Target, an iron-sulfur cluster assembly accessory protein from Cytophagales: MFENLHPVTISARAAEEIQKTMKTKNIPAGYGLRVGVKGGGCGGVSLLIGFDKPKNSDLIYTISDIPVLVDKKHTLYVMGKEVDYYEGEDANGFVFVEPINQIPKEPV

Starting nanobody, numbered sequentially along the chain: QVQLVQSGGGLVQAGGSLRLSCAASVRISSNGHTGWYRQAPGKQRELVADIDGLGFIIYADSGKGRFTISRDNAKNTVYLQMNRLKPEDTAVYYCHADDFGDDGEEAWGQGTQVTVSS

A model of the two together, with the target as the first chain:
């Protein structure tokens, strides 16, 4: 059921930056871009990205030749988010954006 | 066990700048994340910015464009440069380190108050 959904999307701009990192960094073979959740203790949760090895509990799919990993237990936290790349005067970096809410109208 | 020691913070007038530092006792791995969270009175703790061992940087919307996170790997230190501060940035700021792929392994700094007066 969730195998037909991409809980998280990646903008074209963010994909370019991730692909540059994959070319210039020494990413181990078989690693993917994990979209994950941190800070779930007493302060709520935050969304993060990073390269990691796949786990048996991961939902795995590909966007723009980037393997994306989402632990299935985190799916509801990340559902409908998009990884974008912000370019500002002082700093550049990845951001999560809240596009048009992509909460499924027909839950699967 | 990673220990995080914060420095910086304090009182600043709106429009001003502050730089926070967070020194880690050991090297953070390439999968590790070091970042800044903040908690204002009556609010949940929220992400401000994060950087991993490969240099991937994430910003929260509230500080996007005004805050810059950076890492000095030789010193195991992460910095948060905060520019054009607003009264809404008033909070306790916490440094956080975590191994992204290892549940429950995290460390928090002691917290530092940032107060922005109008």
């Amino acid at each position: 059921m969730f195998e037909n959904l991409h809980p998280v999307t990646i903008s074209a701009r963010a994909a370019e930056e991730i692909q540059k990192t994959m070319k210039t960094k020494n990413i181990p073979a078989g690693y993917g871009l994990r979209v994950g959740v941190k800070g779930g203790g007493c302060g709520g949760v935050s969304l993060l990205i990073g390269f990691d090895k796949p786990k048996n509990s991961d939902l795995i799919y590909t966007i723009s030749d980037i393997p994306v990993l989402v632990d299935k237990k985190h799916t509801l936290y990340v559902m409908g988010k998009e990884v974008d790349y912000y370019e500002g005067e002082d700093a550049n970096g990845f951001v999560f954006v809240e596009p048009i809410n992509q909460i499924p109208k027909e839950p699967v | 066990q990673v220990q995080l020691v914060q420095s910086g913070g304090g009182l600043v007038q709106a429009g001003g700048s502050l730089r926070l530092s967070c020194a880690a006792s050991v090297r953070i791995s390439s999968n590790g994340h070091t970042g800044w969270y903040r908690q204002a009175p009556g609010k949940q703790r929220e992400l401000v910015a994060d950087i991993d061992g490969l240099g991937f940087i994430i910003y929260a919307d509230s500080g996007k464009g005004r805050f810059t996170i950076s890492r000095d790997n030789a010193k195991n230190t992460v910095y948060l440069q905060m520019n054009r501060l607003k009264p809404e940035d008033t909070a306790v700021y916490y440094c956080h380190a975590d191994d992204f792929g290892d549940d429950g392994e995290e460390a928090w700094g002691q917290g530092t108050q940032v107060t922005v007066s109008s």

All structures and binding changes here were computed, and none was checked by measurement.

## Trial 1: positions 58 and 100

Ile58Phe/Phe100Trp enlarged two binder residues. In CDR2, Ile58 had touched target Leu48, Ile49, Phe94 and Phe96; in CDR3, Phe100 had touched target Arg34, Gly36, Lys38 and Leu48. The modelled interaction got stronger, and this design replaced the start as the reference. Phe58 added target Leu47 and Val95, while Trp100 traded target Gly36 for Asp52. The larger side chains probably buried more surface, though neither was tested alone.

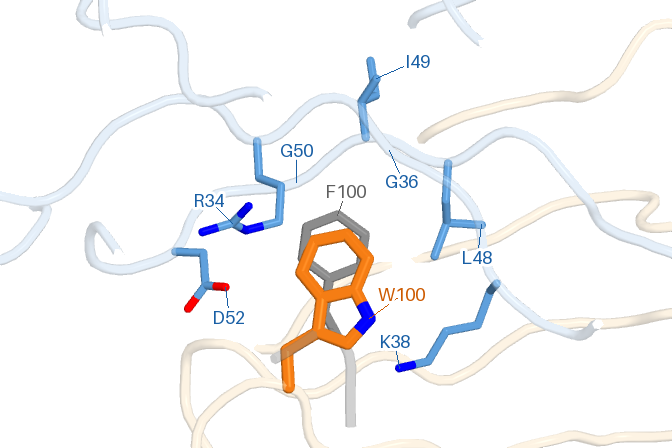
Phe100Trp near target Arg34, Lys38, Leu48 and Asp52, with the old side chain gray, the new one orange and target residues blue. In every panel, a dashed line is a polar contact in that particular model; the text follows the consensus of the predictions, so the two can differ.

## Trial 2: positions 33 and 52

His33Leu/Asp52His replaced a CDR1 histidine resting on target Leu48 and a CDR2 aspartate hydrogen-bonded to the backbone of target Phe51. The variant was expected to be a much weaker binder. It could not be placed reliably on the target, so the cause remained unclear, although losing that hydrogen bond was one possibility.

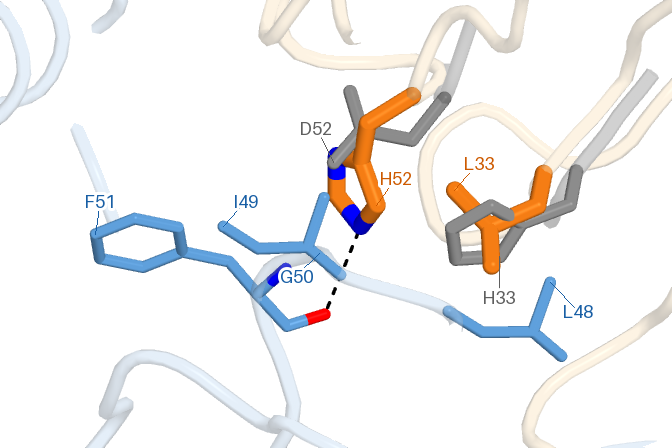
His33Leu/Asp52His beside target Leu48 to Phe51.

## Trial 3: position 98

Asp98Pro removed a CDR3 carboxylate that formed a salt bridge with target Lys38. The modelled interaction was essentially unchanged, and the reference was kept. Proline still touched Lys38, suggesting that the charge pair contributed little here, as often happens when water competes for both partners.

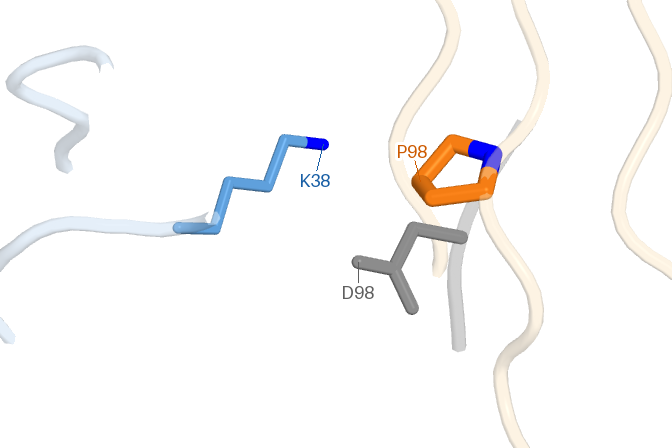
Asp98Pro beside target Lys38.

## Trial 4: positions 33 and 58

His33Ile/Phe58Met removed two binder rings: His33 had touched target Leu48, and Phe58 had spanned target residues 47–49 and 94–96. The modelled interaction became much weaker, with no dependable binding geometry to explain why. Trial 2 had also replaced His33, hinting that it mattered, but neither trial isolated it.

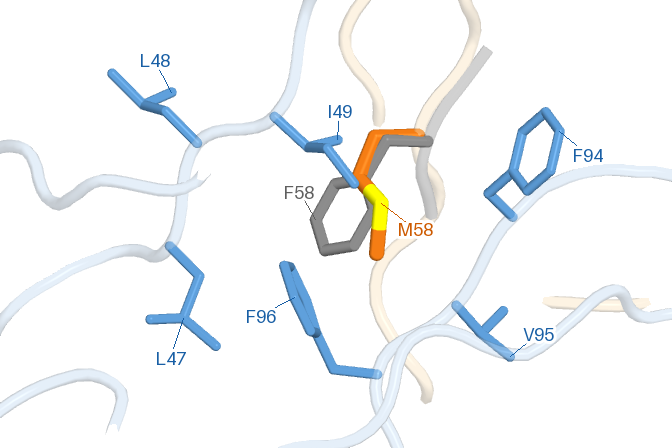
Phe58Met near target Leu48, Ile49, Phe94 and Phe96.

## Trial 5: position 58

Phe58Thr put a small, polar side chain where the ring had covered those two target strands. This design was expected to be a stronger binder and became the reference. Thr58 still touched target Leu48 and Phe96 and hydrogen-bonded to the backbone of Ile49. Binder Tyr37 and His96 also reached target Lys38. Satisfying a backbone polar group may have been worth more than the ring's broad contact.

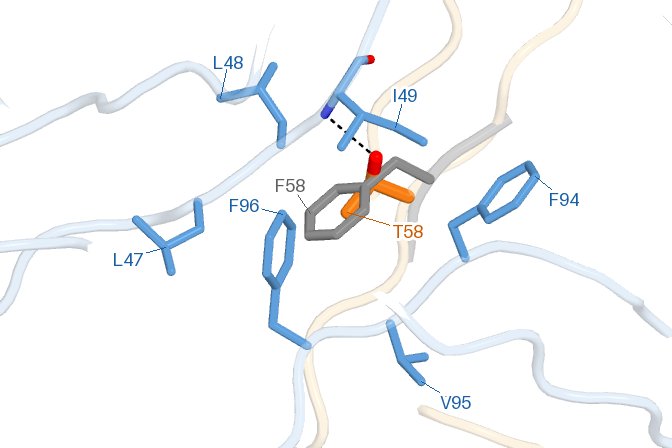
Phe58Thr near target Leu48, Ile49 and Phe96.

## Trial 6: position 57

Ile57Pro altered a CDR2 residue that touched target Gly93 and shared a backbone hydrogen bond with target Phe94. The modelled interaction got much weaker. Pro57 only grazed Phe94, and new bonds from binder Asp50 and His96 to target Lys38 did not compensate. Proline lacks an amide hydrogen and constrains the chain, which probably disturbed the backbone pairing here.

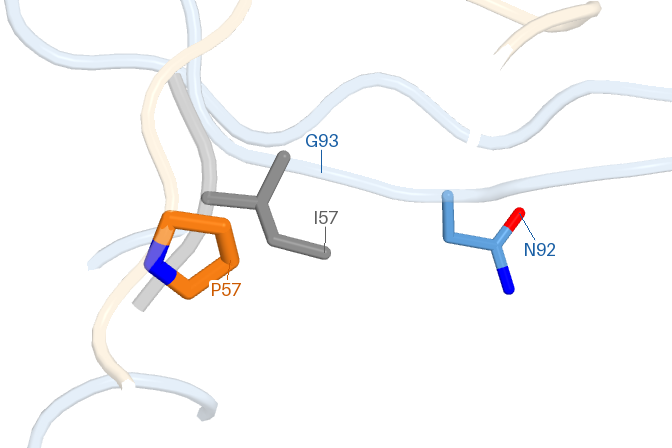
Ile57Pro beside target Asn92 and Gly93.

## Trial 7: position 57

Ile57Ala shortened the same residue next to target Gly93 and Phe94 while retaining its amide hydrogen. A much weaker binder was again expected. Ala57 made only glancing contact, and the backbone bond disappeared. Proline's peculiarities therefore seemed an incomplete explanation: beta-branched isoleucine may have helped hold the extended shape suited to pairing with a target strand.

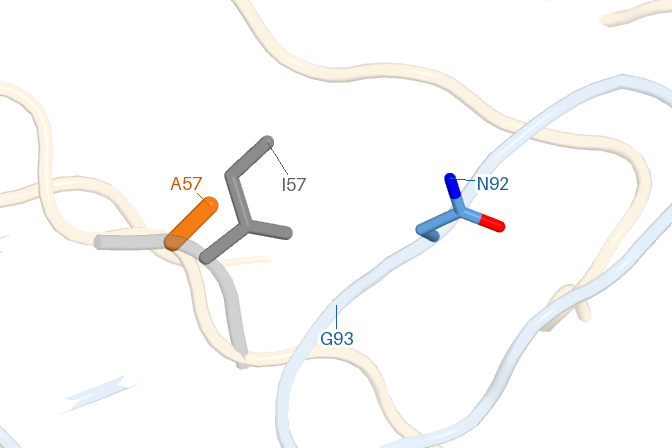
Ile57Ala beside target Asn92 and Gly93.

## Trial 8: positions 58 and 101

Thr58Glu/Gly101Leu replaced the threonine contacting target Leu48, Ile49 and Phe96, along with a CDR3 glycine that had no lasting contact. The modelled interaction weakened sharply, and no reliable complex emerged. Burying a charge among hydrophobic residues was a plausible cost, but lost flexibility at 101 could also have contributed.

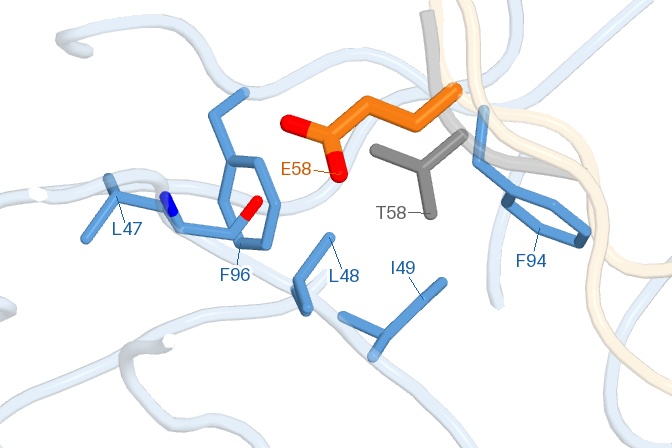
Thr58Glu near target Leu48, Ile49 and Phe96.

## Trial 9: position 98

Asp98Val changed a residue that, in the current reference, made no persistent target contact. The variant was expected to be a much weaker binder. Val98 touched target Lys38, but binder Glu106 lost its salt bridge to that lysine. Hydrogen bonds from binder Leu47 to target Ser46 and binder Thr58 to target Ile49 also vanished, suggesting a wider shift of the interface.

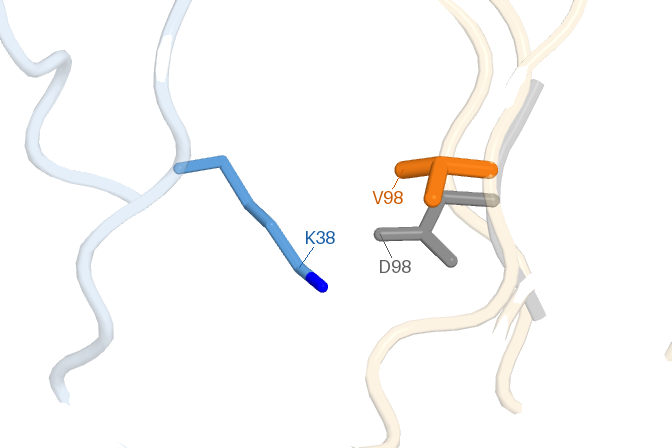
Asp98Val beside target Lys38.

## Trial 10: across CDR2

Asp50Gly/Asp52Thr/Phe56Ile/Thr58Val changed four binder residues facing the target's 48–51 strand. Asp52 and Thr58 had hydrogen-bonded to its backbone, and Phe56 had also reached target Ile18, Thr21, Leu33 and Phe94. The modelled interaction got much weaker. Both hydrogen bonds disappeared, Gly50 lost target Leu48, and Ile56 fell short of Ile18, Thr21 and Leu33. Shallower packing and fewer polar anchors probably acted together.

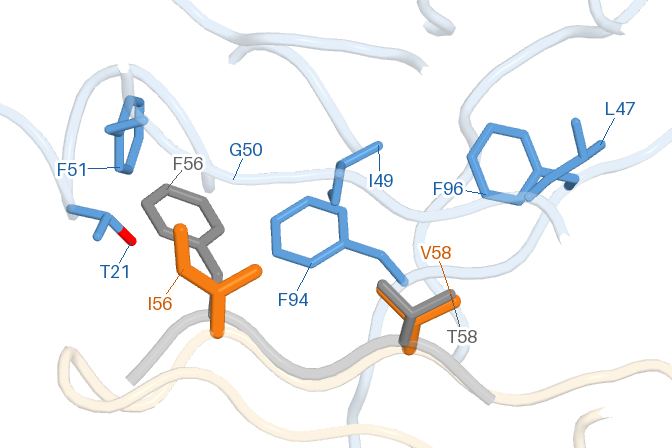
Phe56Ile/Thr58Val near target Ile49, Phe51, Phe94 and Phe96.

## Trial 11: positions 28, 57, 58 and 101

In Ile28Leu/Ile57Pro/Thr58Leu/Gly101Ser, binder Ile28 and Gly101 had made no steady contact, whereas Ile57 and Thr58 had bonded to the backbones of target Phe94 and Ile49, respectively. The result was expected to be a weaker binder. Pro57 kept its bond this time but lost target Gly93, and Leu58 offered only packing. The missing hydroxyl and the proline were both plausible causes.

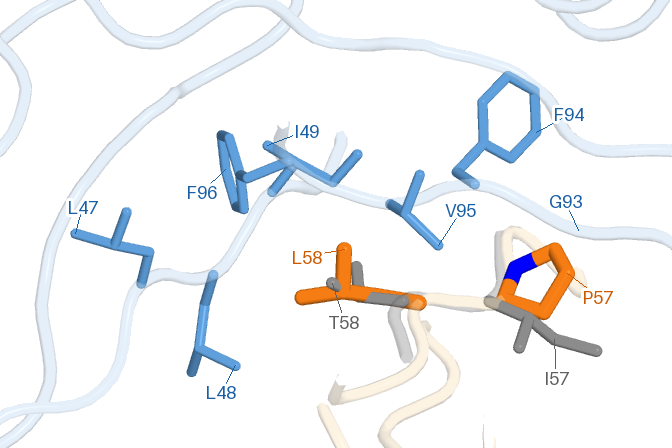
Ile57Pro/Thr58Leu near target Ile49, Gly93, Phe94 and Phe96.

## Trial 12: positions 29, 54, 98 and 101

Ser29Pro/Leu54Phe/Asp98Val/Gly101Asp spanned all three CDRs. Of the old residues, only Leu54 had consistently touched the target, at Ile27 and Phe51. The modelled interaction got stronger, and all four mutations entered the reference. Phe54 additionally reached Pro28 and Tyr31 in a target loop, Val98 touched target Lys38, and Asp101 made a backbone hydrogen bond with that lysine. Pro29 made no lasting contact. The wider aromatic contact and new bond may have explained the gain. Since Val98 alone had been unfavorable, its effect was apparently altered or outweighed by the others.

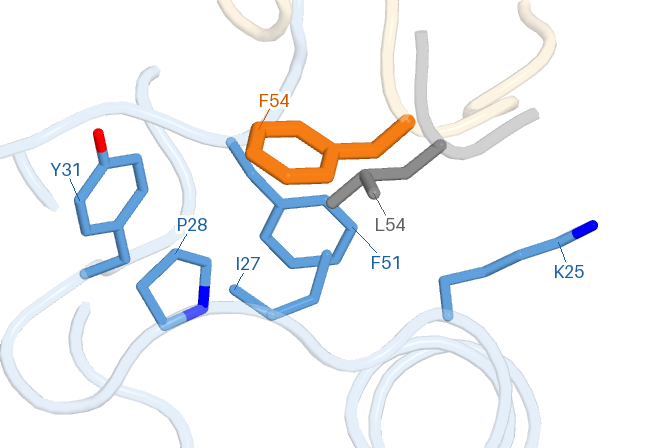
Leu54Phe near target Ile27, Pro28, Tyr31 and Phe51.

## Trial 13: positions 98 and 100

Val98Asp/Trp100Phe restored two starting residues. Val98 had touched target Lys38, and Trp100 had covered target Arg34, Gly36, Val37, Lys38, Leu48 and Asp52. A weaker binder was expected. Asp98 formed a salt bridge with Lys38, but Phe100 retained only Arg34, Gly36 and Leu48. The charge pair seemingly could not make up for the indole's broad face.

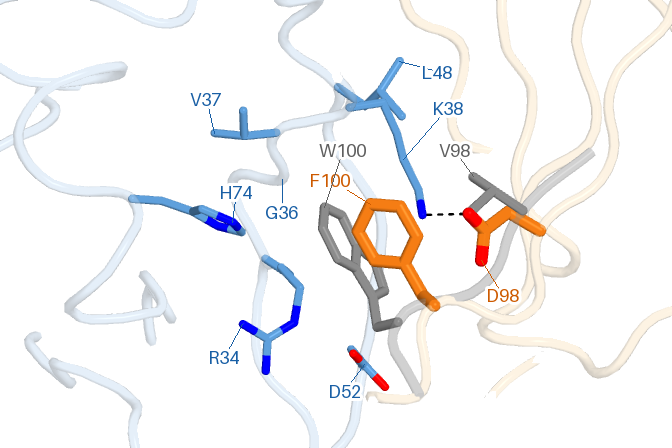
Val98Asp/Trp100Phe near target Arg34, Lys38, Leu48 and Asp52.

## Trial 14: position 52

Asp52Leu replaced the binder aspartate that lay against target Gly50 and bonded to the backbone of target Phe51. The modelled interaction became far weaker, leaving no trustworthy structure to inspect. Leucine is similar in shape, but its side chain cannot accept a hydrogen bond, so the result suggested a polar anchor here, consistent with trials 2 and 10.

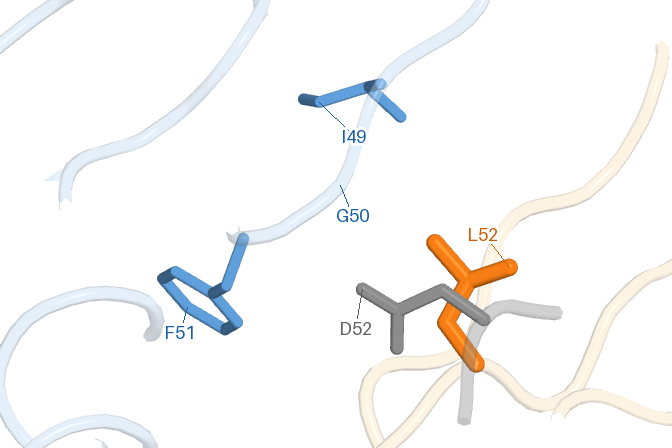
Asp52Leu beside target Ile49, Gly50 and Phe51.

## Trial 15: position 59

Tyr59Ile changed a CDR2 residue that touched target Ala91 and Gly93 and paired with the backbone of target Phe94. This variant was expected to be a weaker binder. Ile59 preserved the pairing but lost Ala91, while binder Tyr37 and Asn83 lost hydrogen bonds to target Ser46 and Asp90. The tyrosine ring had probably helped seat the target's 89–91 loop.

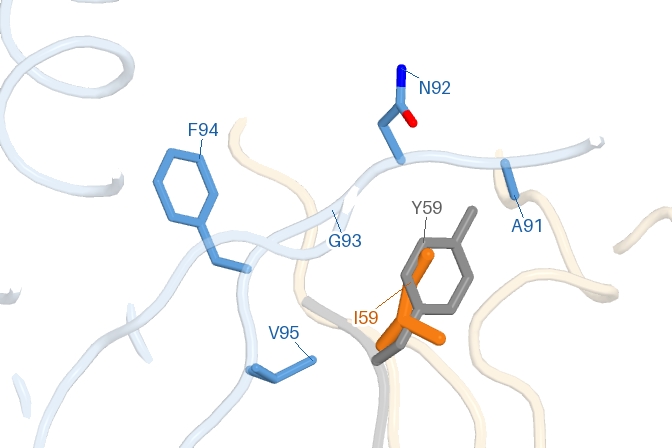
Tyr59Ile near target Ala91, Gly93 and Phe94.

## Trial 16: positions 31 and 105

Asn31Ser/Glu105Asn replaced a CDR1 asparagine hydrogen-bonded to target Asp52 and a CDR3 glutamate without a regular target partner. The modelled interaction got weaker. Ser31 scarcely reached the aspartate, probably because it was too short. Binder Asp102 also lost salt bridges to target Lys55 and Lys73, so an indirect effect of the CDR3 mutation remained possible.

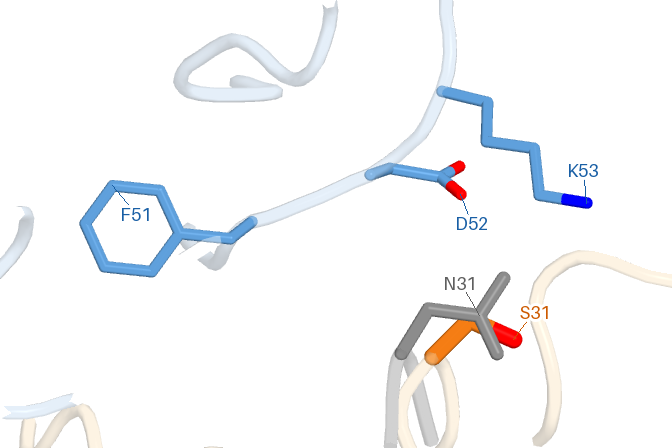
Asn31Ser beside target Phe51, Asp52 and Lys53.

## Trial 17: positions 52, 54, 96 and 106

Asp52Glu/Phe54Trp/His96Asn/Glu106Gly enlarged the binder residues bonding to target Phe51 and covering the target's 27–31 loop, and shrank two that only skimmed its glycine loop at 39–41. A weaker binder was expected. Glu52 lost the backbone bond despite keeping the charge, and Trp54 lost target Tyr31. Asn96 and Gly106 made little or no contact. The larger CDR2 side chains may have fitted less precisely.

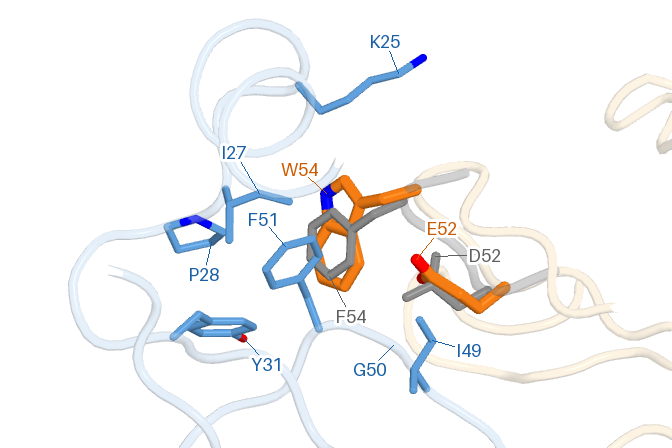
Asp52Glu/Phe54Trp near target Ile27, Pro28, Tyr31, Gly50 and Phe51.

## Trial 18: positions 29, 54, 58 and 100

Pro29Ser/Phe54Leu/Thr58Leu/Trp100Phe changed a noncontacting proline, the ring on the target's 27–31 loop, the threonine against target Ile49 and the indole over target Arg34, Val37 and their neighbors. The modelled interaction weakened. Leu54 lost target Pro28 and Tyr31, and Phe100 lost target Gly36 and Val37 while gaining Ile49. Leu58 packed more widely, but binder Asn31 and Asp52 lost their hydrogen bonds. These losses probably outweighed the added packing.

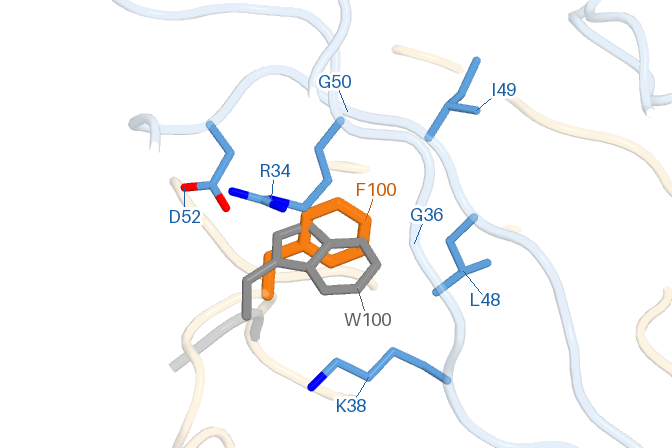
Trp100Phe near target Arg34, Gly36, Lys38, Leu48 and Asp52.

## Final design and predicted preferences

The best design came from trial 12 and was expected to be a much stronger binder than the start. It carried Ser29Pro/Leu54Phe/Ile58Thr/Asp98Val/Phe100Trp/Gly101Asp.

Final sequence: QVQLVQSGGGLVQAGGSLRLSCAASVRIPSNGHTGWYRQAPGKQRELVADIDGFGFITYADSGKGRFTISRDNAKNTVYLQMNRLKPEDTAVYYCHAVDWDDDGEEAWGQGTQVTVSS

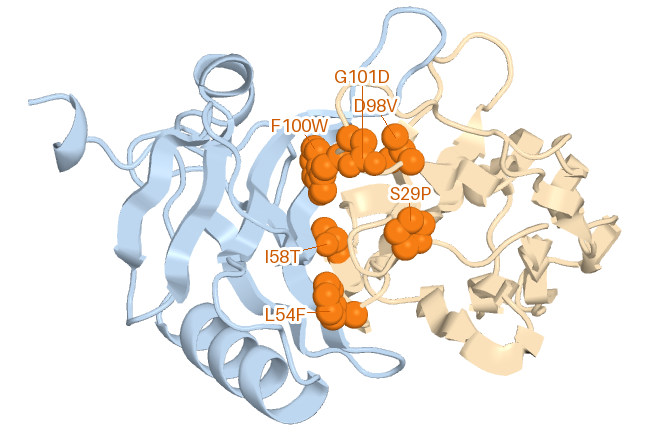
The final complex, with the target pale blue, the binder pale orange and side chains differing from the start shown as orange spheres.

The predictions favored a binder whose CDR2 engaged the target's backbone as well as its hydrophobic side chains. Single mutations gave the clearest support to binder Asp52 as a hydrogen-bond acceptor, beta-branched Ile57 and aromatic Tyr59 along target Phe94, and small, polar Thr58 over phenylalanine, although the threonine's hydrogen bond did not persist in the final model.

Evidence from combined mutations was less certain. It favored binder Phe54 and Phe56 against hydrophobic target surfaces, a broad Trp100 beside target Arg34 and Lys38, and keeping Asn31 and His33 in CDR1. Binder position 98 did not appear to need a salt bridge, but valine there was accepted only alongside other mutations. The predictions argued against proline or alanine at 57, against replacing the binder's Asp52 and, more tentatively, against a charge at 58 or smaller side chains at 54, 56 and 100.